# Reading the interface of a nanobody designed against a thioesterase

The starting design is a nanobody (VHH) modelled against helices and loops of a YbgC/FadM family acyl-CoA thioesterase from Campylobacterales.

Target: MQIRVYYEDTDTGGIVYHSNYLNFCERARSQAFFDKGLMPYLEDGHFVARKIIADYFKSAKLGDVLEVKTELTQMKAASFTLKQTVYKEDEKLFELEILLAHISFEGAPKKIDKETKELILSLF

Starting binder: QLQLVESGGGLVQAGGSLRLSCTASGSIAGAGWFRQGPGKEREFVAVILLIDGRLYYVDSVKGRFTISRDNAKNTLYLQMNSLKSEDTAVYYCAASTPTRLRGFYWGKGTRVTVSS

Co-folded model of the target and the binder:
């Protein structure tokens, strides 16, 4: 997924603010659903970021065109883990490991059913 | 069962503007616009998540198109500015409901033609 860096993504120095790499990664995850004609929800809950490990290697700036690559690294009964990497051309700028837990709208952990696991595998 | 009725399509000159409307027959949880150009697959254009108001745009329309909603009229809008010939497509309204959050119901589509 490609993302162009706009003014809203940068600080006053024209450098991408560090938390916006997380937003880029979230847009990539959501767009994978939209590309299949789906909302990034489940019928009985949603996915919540439970653990994040972020590594910052180099900065992006206003006008850069970035690529976000997403891969599934682990599938569990009620969660899954993604590795998301942000590149400018072939240069790695940022890497995210994120654990997404399936949480009911009432706030309780819920198992991911077989159909939804298959969907997640097909998206990433 | 949700019904979606689009309007506002038509012929417009390149550089011009159009506003698409979509009226929903019931409660919606998320909504968006998709389009299918000649000989192309249907693609995502814009989505609004109504729970938190988060907006998503495909990169090719960002800064030119704006998705919005009128809660009182239960109507979704797509304001399309600085139109280009590559925006020529059938535009589909799509919405999810509180009882069908992940899947979309689809409108019949409205044709937009951008002439040079």
């Amino acid at each position: 997924m490609q993302i162009r860096v706009y003014y809203e993504d940068t600080d006053t120095g024209g450098i991408v603010y560090h938390s916006n790499y997380l937003n880029f990664c979230e847009r990539a995850r959501s767009q994978a659903f939209f590309d299949k004609g789906l909302m990034p929800y489940l019928e009985d809950g949603h996915f919540v970021a439970r653990k994040i490990i972020a590594d910052y290697f180099k900065s992006a700036k206003l006008g850069d065109v970035l690529e976000v690559k997403t891969e599934l690294t682990q599938m569990k009964a009620a969660s899954f883990t993604l590795k998301q990497t942000v590149y400018k051309e072939d240069e790695k700028l940022f890497e995210l490991e994120i654990l997404l837990a399936h949480i009911s709208f009432e706030g309780a952990p819920k198992k991911i059913d077989k159909e939804t696991k298959e969907l997640i595998l097909s998206l990433f | 069962q949700l019904q979606l009725v689009e309007s506002g399509g038509g012929l417009v000159q390149a550089g011009g503007s159009l506003r698409l409307s979509c009226t929903a027959s019931g409660s919606i949880a998320g909504a968006g616009w998709f389009r299918q150009g000649p000989g192309k697959e249907r693609e995502f254009v814009a989505v609004i998540l109504l729970i938190d108001g988060r907006l998503y745009y495909v990169d090719s329309v960002k800064g030119r198109f704006t998705i919005s909603r009128d809660n009182a009229k239960n109507t979704l809008y797509l304001q399309m500015n600085s139109l280009k010939s590559e925006d020529t497509a059938v535009y589909y309204c799509a919405a999810s409901t509180p009882t069908r959050l992940r899947g979309f119901y689809w409108g019949k589509g409205t044709r937009v033609t951008v002439s040079s």

All structures and effects here come from computed predictions, not measurements. Numbering is sequential along each chain, not by an antibody scheme.

The binder's third variable loop, CDR3, lays Leu101, Arg102 and Phe104 along the target loop from Gly37 to Glu43. Binder framework residues Phe44, Val47 and Tyr56 gather around target Phe34, while binder Arg54 forms a salt bridge with target Glu26. Each variant is made from, and compared with, the best design so far, called the reference.

## Variant 1

What do L101W and R102W, two tryptophans in CDR3, do?

Result: The modelled interaction gets much weaker. Binder Trp101 loses target Phe105 and the backbone hydrogen bond to Glu43. Binder Trp102 touches only target Leu42, giving up arginine's wider packing and its hydrogen bonds to Met39 and Thr116.

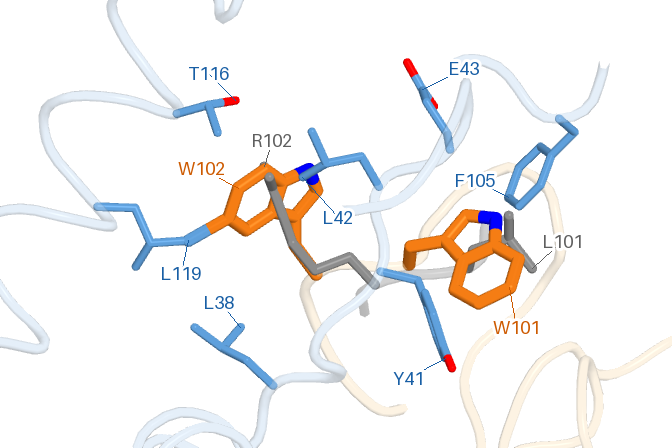
L101W and R102W, with old side chains gray, new ones orange, and target residues including Tyr41 and Leu42 blue. Each close-up shows one of several predicted models, with close polar atoms joined by dashes; only those that persist from model to model count as bonds in the text.

## Variant 2

How do S96R, R102F and F104N fare in CDR3?

Result: They are predicted to impair binding severely. No reliable pose emerges, but the mutations remove both the arginine that reaches target Thr116 and the ring covering target Gly37 to Met39.

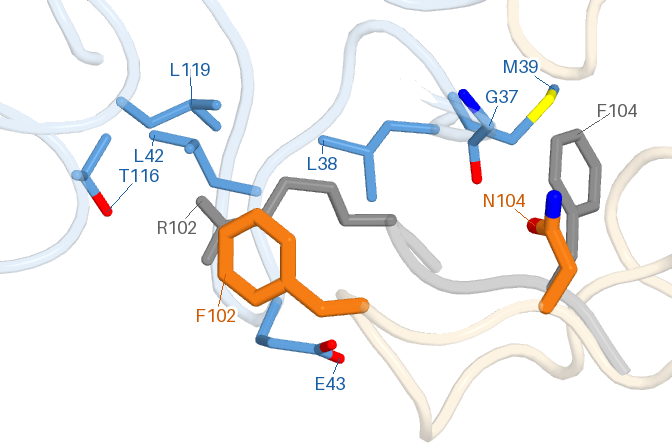
R102F and F104N on the reference pose, near target Leu38, Met39 and Thr116.

## Variant 3

What if S96I and G103W enlarge two small CDR3 residues?

Result: This is a far poorer predicted binder. The original residues only graze the target loop, and with the variant's placement uncertain, contacts do not explain the loss.

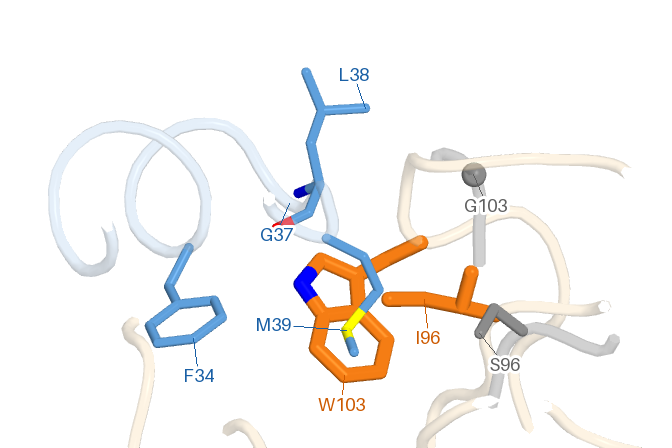
S96I and G103W on the reference pose, near target Leu38 and Met39.

## Variant 4

What comes of an acid and an aromatic ring, S96D and L101Y?

Result: The predicted effect is strongly negative. Binder Leu101 rests against target Tyr41 and Phe105. Tyrosine may fit poorly there, or aspartate may be costly beside nonpolar target Met39, but no dependable pose settles it.

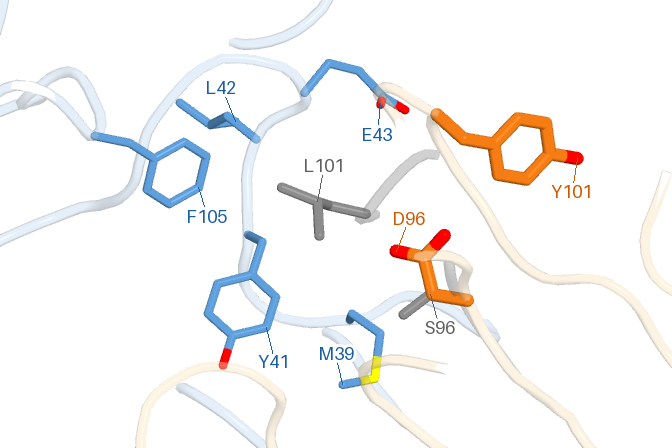
S96D and L101Y on the reference pose, near target Met39, Tyr41 and Phe105.

## Variant 5

How does the binder respond to I48L in CDR2 and G103A in CDR3?

Result: The pair is predicted to be harmless, with no clear gain, so the reference stays. Binder Leu48 still only brushes target Met39, as binder Ala103 does target Leu38. A hydrogen bond appears between binder Asp59 and the backbone of target Arg4, without evident benefit.

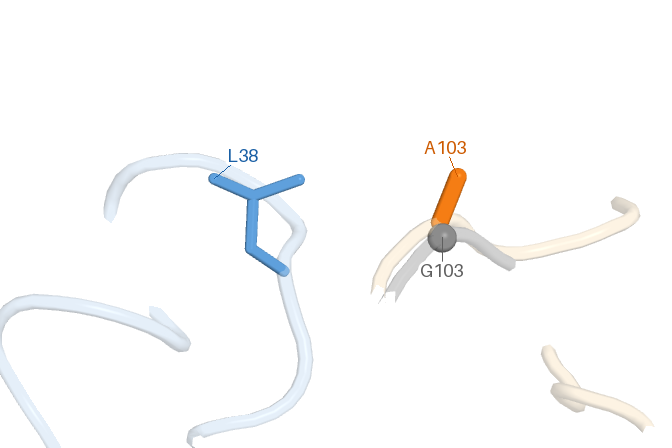
G103A beside target Leu38.

## Variant 6

What if R54S, T99R and L101R shift positive charge from CDR2 to CDR3?

Result: Predicted binding is greatly impaired, and the pose is uncertain. Serine cannot keep the salt bridge to target Glu26, a plausible cost that is not tested alone.

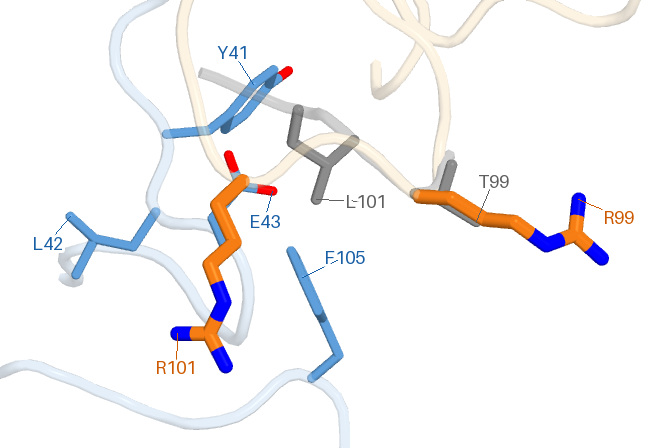
T99R and L101R on the reference pose, near target Tyr41 and Glu43.

## Variant 7

What happens with L49D, L101R and F104M?

Result: The modelled interaction becomes far weaker. In the reference, all three positions offer hydrophobic surface to the target loop, including Met39 and Tyr41. The variant cannot be placed reliably, and no single mutation can be blamed.

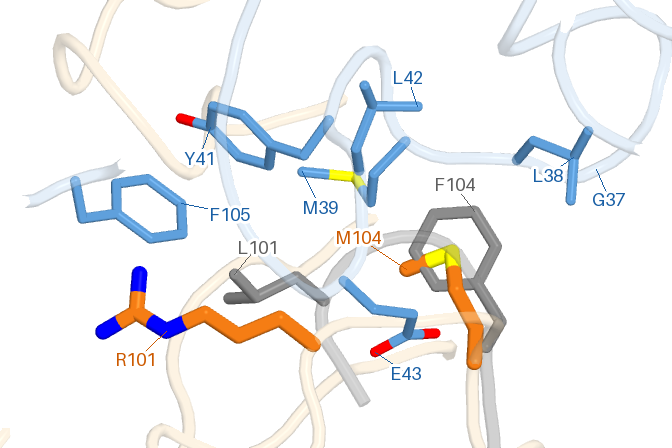
L101R and F104M on the reference pose, near target Leu38, Met39 and Tyr41.

## Variant 8

How do the shorter side chains of Y56A and R102K perform?

Result: They are predicted to be very harmful, leaving no trustworthy pose. Alanine lacks the ring that meets target Phe34 and the hydroxyl for bonding to target Glu26 and Ser30. Lysine keeps arginine's charge but may not reproduce its hydrogen bonding.

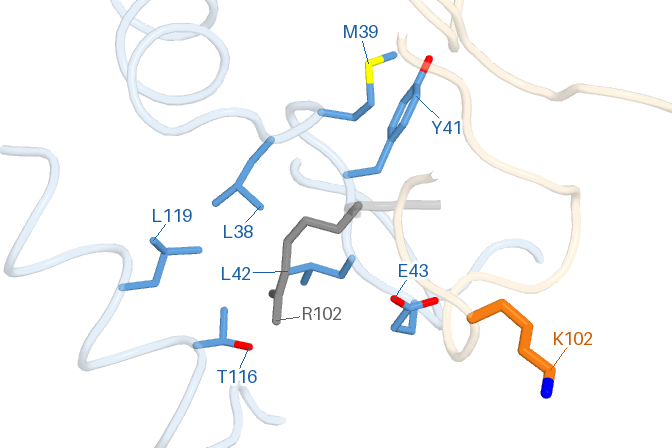
R102K on the reference pose, near target Met39, Thr116 and Leu119.

## Variant 9

What do L49D, T99P and L101R do together?

Result: They give a much poorer predicted binder, with no settled pose. Both leucines touching target Tyr41 are replaced. Binder Thr99 hardly meets target Glu43, but proline restricts the backbone and could reshape CDR3.

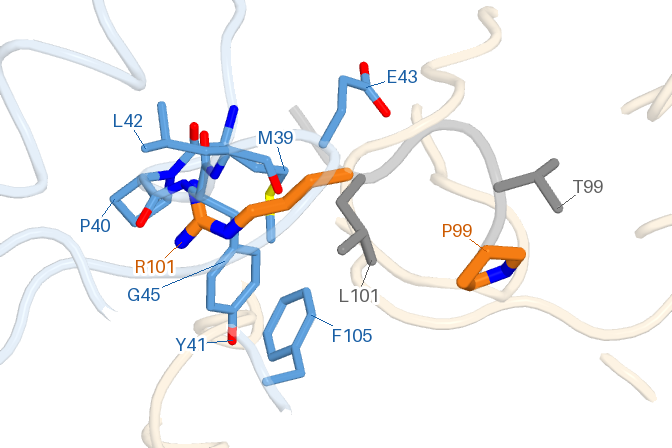
T99P and L101R on the reference pose, near target Tyr41 and Glu43.

## Variant 10

What about opposite charges, G30K in CDR1 and L101E in CDR3?

Result: A large negative effect is predicted. The pose is unresolved, but glutamate could be repelled by target Glu43, and lysine may lack room where glycine skims target Met39.

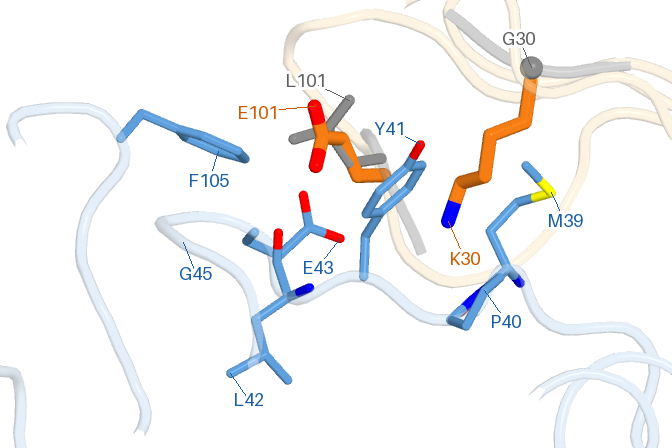
G30K and L101E on the reference pose, near target Met39 and Glu43.

## Variant 11

What follows from G30S, L50W and S96A, one in each CDR?

Result: The modelled interaction weakens sharply and has no dependable pose. Binder Gly30 and Ser96 only graze target Met39, and binder Leu50 has no steady partner, so contacts offer little explanation.

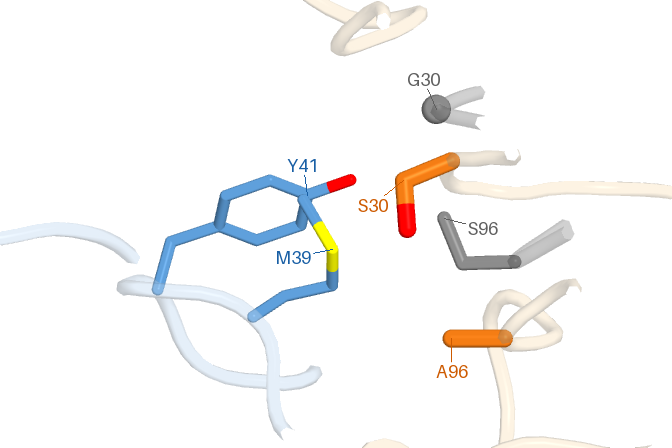
G30S and S96A with target Met39 and Tyr41.

## Variant 12

How do two hydrophobic replacements, G30M and S96V, fare?

Result: They are predicted to impair binding heavily, with placement uncertain. Both positions border target Met39, so hydrophobic chemistry seems suitable, but the binder's loop shapes may depend on the original glycine and serine.

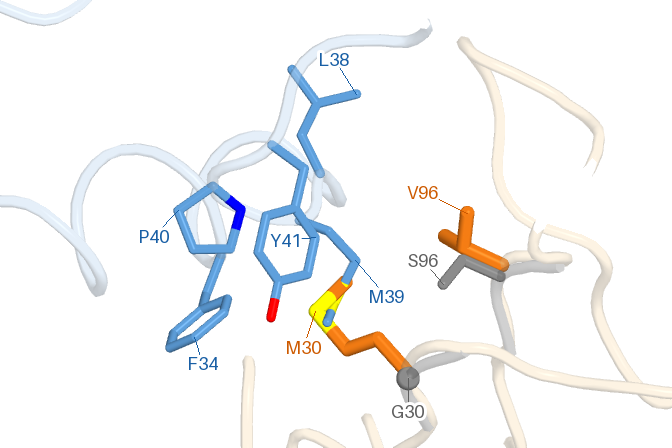
G30M and S96V on the reference pose, near target Met39 and Tyr41.

## Variant 13

What if R100N and R102F replace both CDR3 arginines?

Result: This is a far poorer predicted binder. Binder Phe102 lies against target Leu42, Thr116 and Leu119 but loses the hydrogen bonds to Met39 and Thr116. Binder Leu101 also loses target Phe105 and its bond to Glu43. Binder Arg100 had little contact, making position 102 the likelier cause.

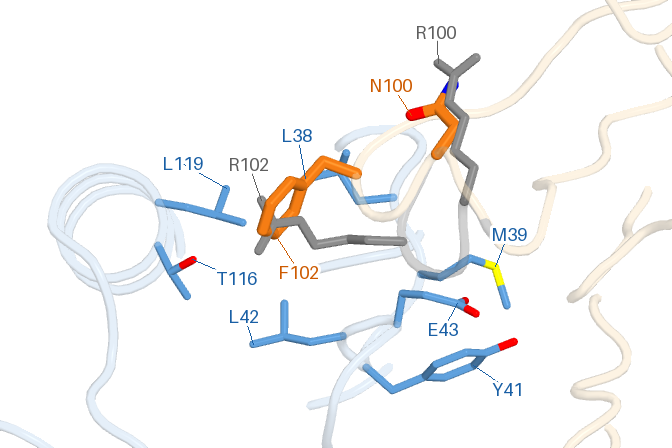
R100N and R102F with target Leu42, Glu43, Thr116 and Leu119.

## Variant 14

What do A29V in CDR1, with T99S and G103Y in CDR3, bring?

Result: The modelled interaction gets stronger, and this variant becomes the reference. Unlike alanine, binder Val29 engages target Tyr41, through packing and a backbone hydrogen bond. Binder Tyr103 covers target Leu38 and hydrogen-bonds to Glu115, while binder Ser99 remains marginal. Elsewhere, binder Asp59 and Lys62 gain hydrogen bonds to target Arg4 and Tyr6. Positions 29 and 103 plausibly contribute, though neither is isolated.

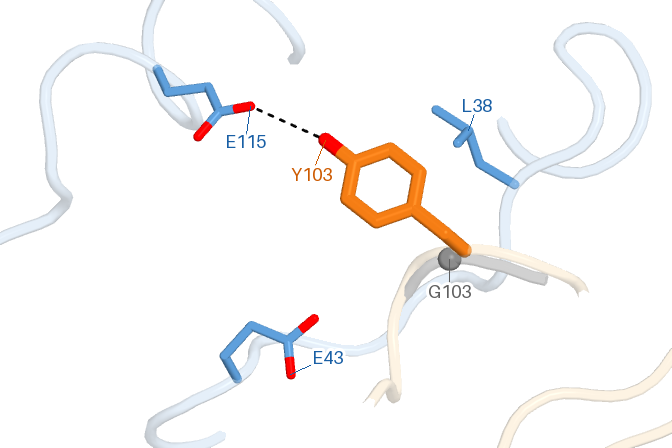
G103Y with target Leu38, Glu43 and Glu115.

## Variant 15

What happens when V29Y adds a tyrosine and Y56L removes one?

Result: The exchange is predicted to be very harmful, and the pose becomes unreliable. Leucine cannot supply the hydrogen bonds to target Glu26 and Ser30, and tyrosine may be too large for valine's place beside target Tyr41.

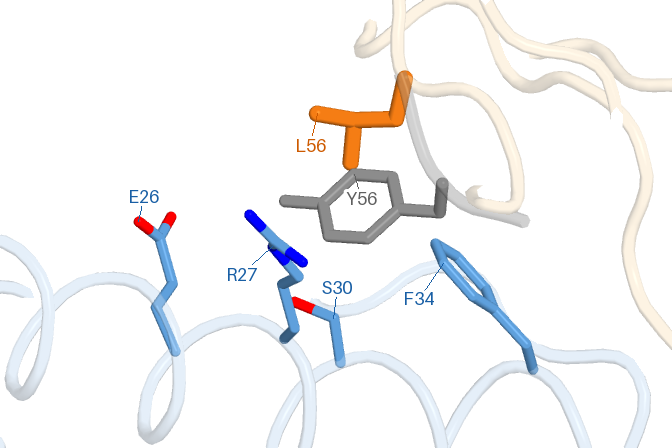
Y56L with target Glu26, Arg27, Ser30 and Phe34.

## Variant 16

How do L49Y and S96G affect the design?

Result: Predicted binding falls steeply, with no clear placement. Binder Leu49 nestles against target Met39, Pro40 and Tyr41, where a ring might crowd. Glycine could also loosen CDR3.

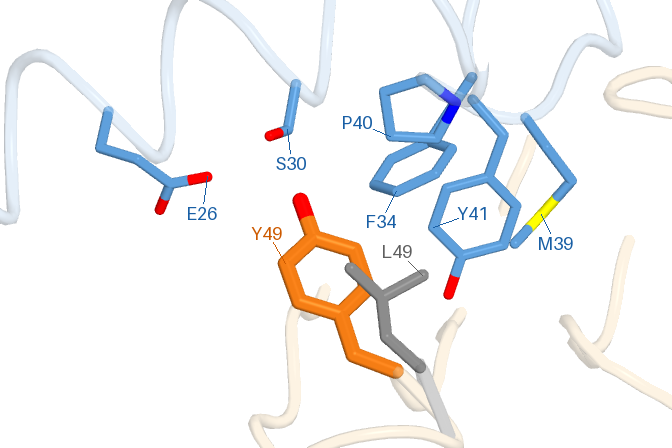
L49Y on the reference pose, near target Met39, Pro40 and Tyr41.

## Variant 17

What is the effect of G30S, S96A and Y103K?

Result: The predicted effect is strongly negative, and the pose doubtful. Lysine could pair with target Glu115 but lacks the ring that covers target Leu38. G30S and S96A also appear in variant 11, so they may contribute.

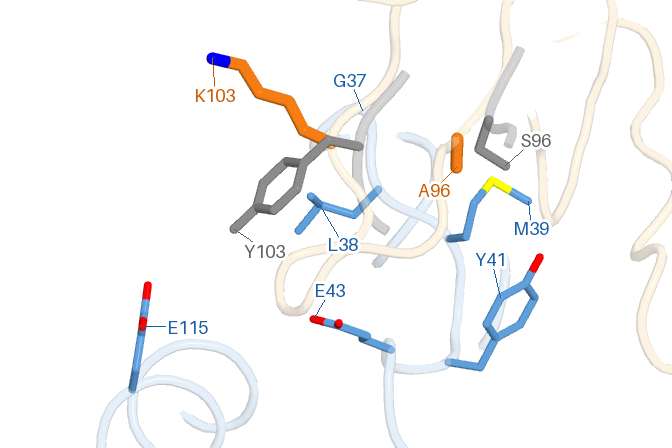
S96A and Y103K with target Leu38, Met39 and Glu115.

## Variant 18

What do L49D and L101R do on this reference?

Result: They are predicted to improve binding and are carried forward. Binder Asp49 gives up packing on target Met39 and Pro40 but gains a hydrogen bond to Tyr41. Binder Arg101 keeps leucine's contacts, reaches target Phe105 and hydrogen-bonds to the backbone of target Leu42. These gains apparently outweigh hydrogen bonds lost to target Ser30, Arg4 and Tyr6.

Variants 7 and 9 contain the same pair. Their losses may reflect the accompanying F104M or T99P, or the absence of variant 14's mutations.

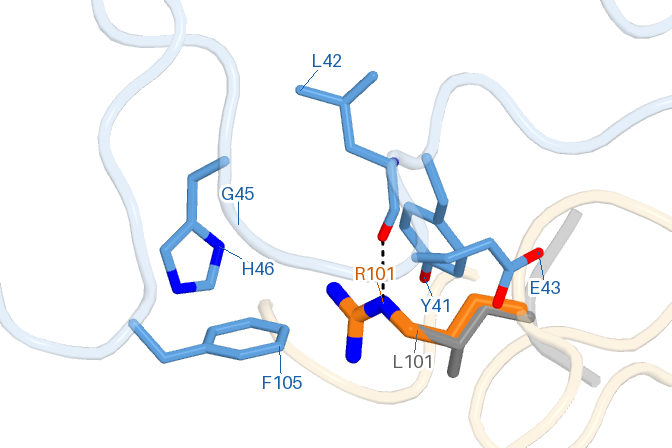
L101R with target Tyr41, Leu42, Glu43 and Phe105.

## What the predictions favor

Variant 18 is the best overall and a far better predicted binder than the start. It carries A29V, L49D, T99S, L101R and G103Y.

Final binder: QLQLVESGGGLVQAGGSLRLSCTASGSIVGAGWFRQGPGKEREFVAVIDLIDGRLYYVDSVKGRFTISRDNAKNTLYLQMNSLKSEDTAVYYCAASTPSRRRYFYWGKGTRVTVSS

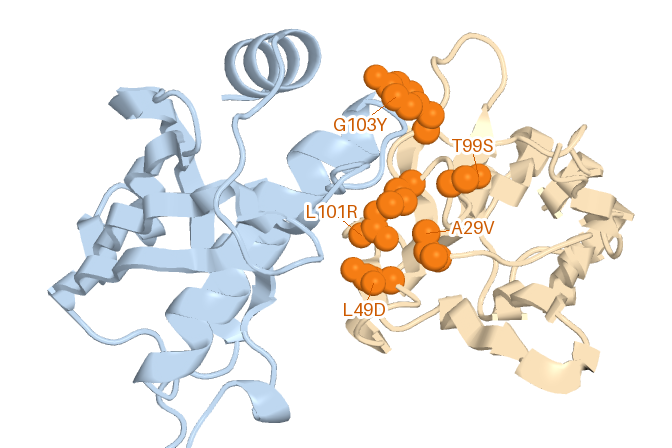
The final complex, with the target pale blue, the binder pale orange and mutated side chains as orange spheres.

The predictions favor a binder that combines packing with hydrogen bonds along the target loop from Gly37 to Glu43. Around target Tyr41, that means a compact hydrophobic residue at binder position 29 and, in this background, Asp49 together with Arg101. Binder Arg102 bridges the loop and target Thr116, while the aromatic rings of binder Tyr103 and Phe104 cover target Leu38. At the helix bearing target Glu26, the predictions favor keeping binder Tyr56 and the positive charge of Arg54.

They disfavor replacing binder Arg54, Tyr56, Arg102 or Phe104, or altering Gly30 and Ser96 despite their faint contacts. Every variant doing so has much weaker predicted binding, although each carries several mutations, so these cautions rest on combinations.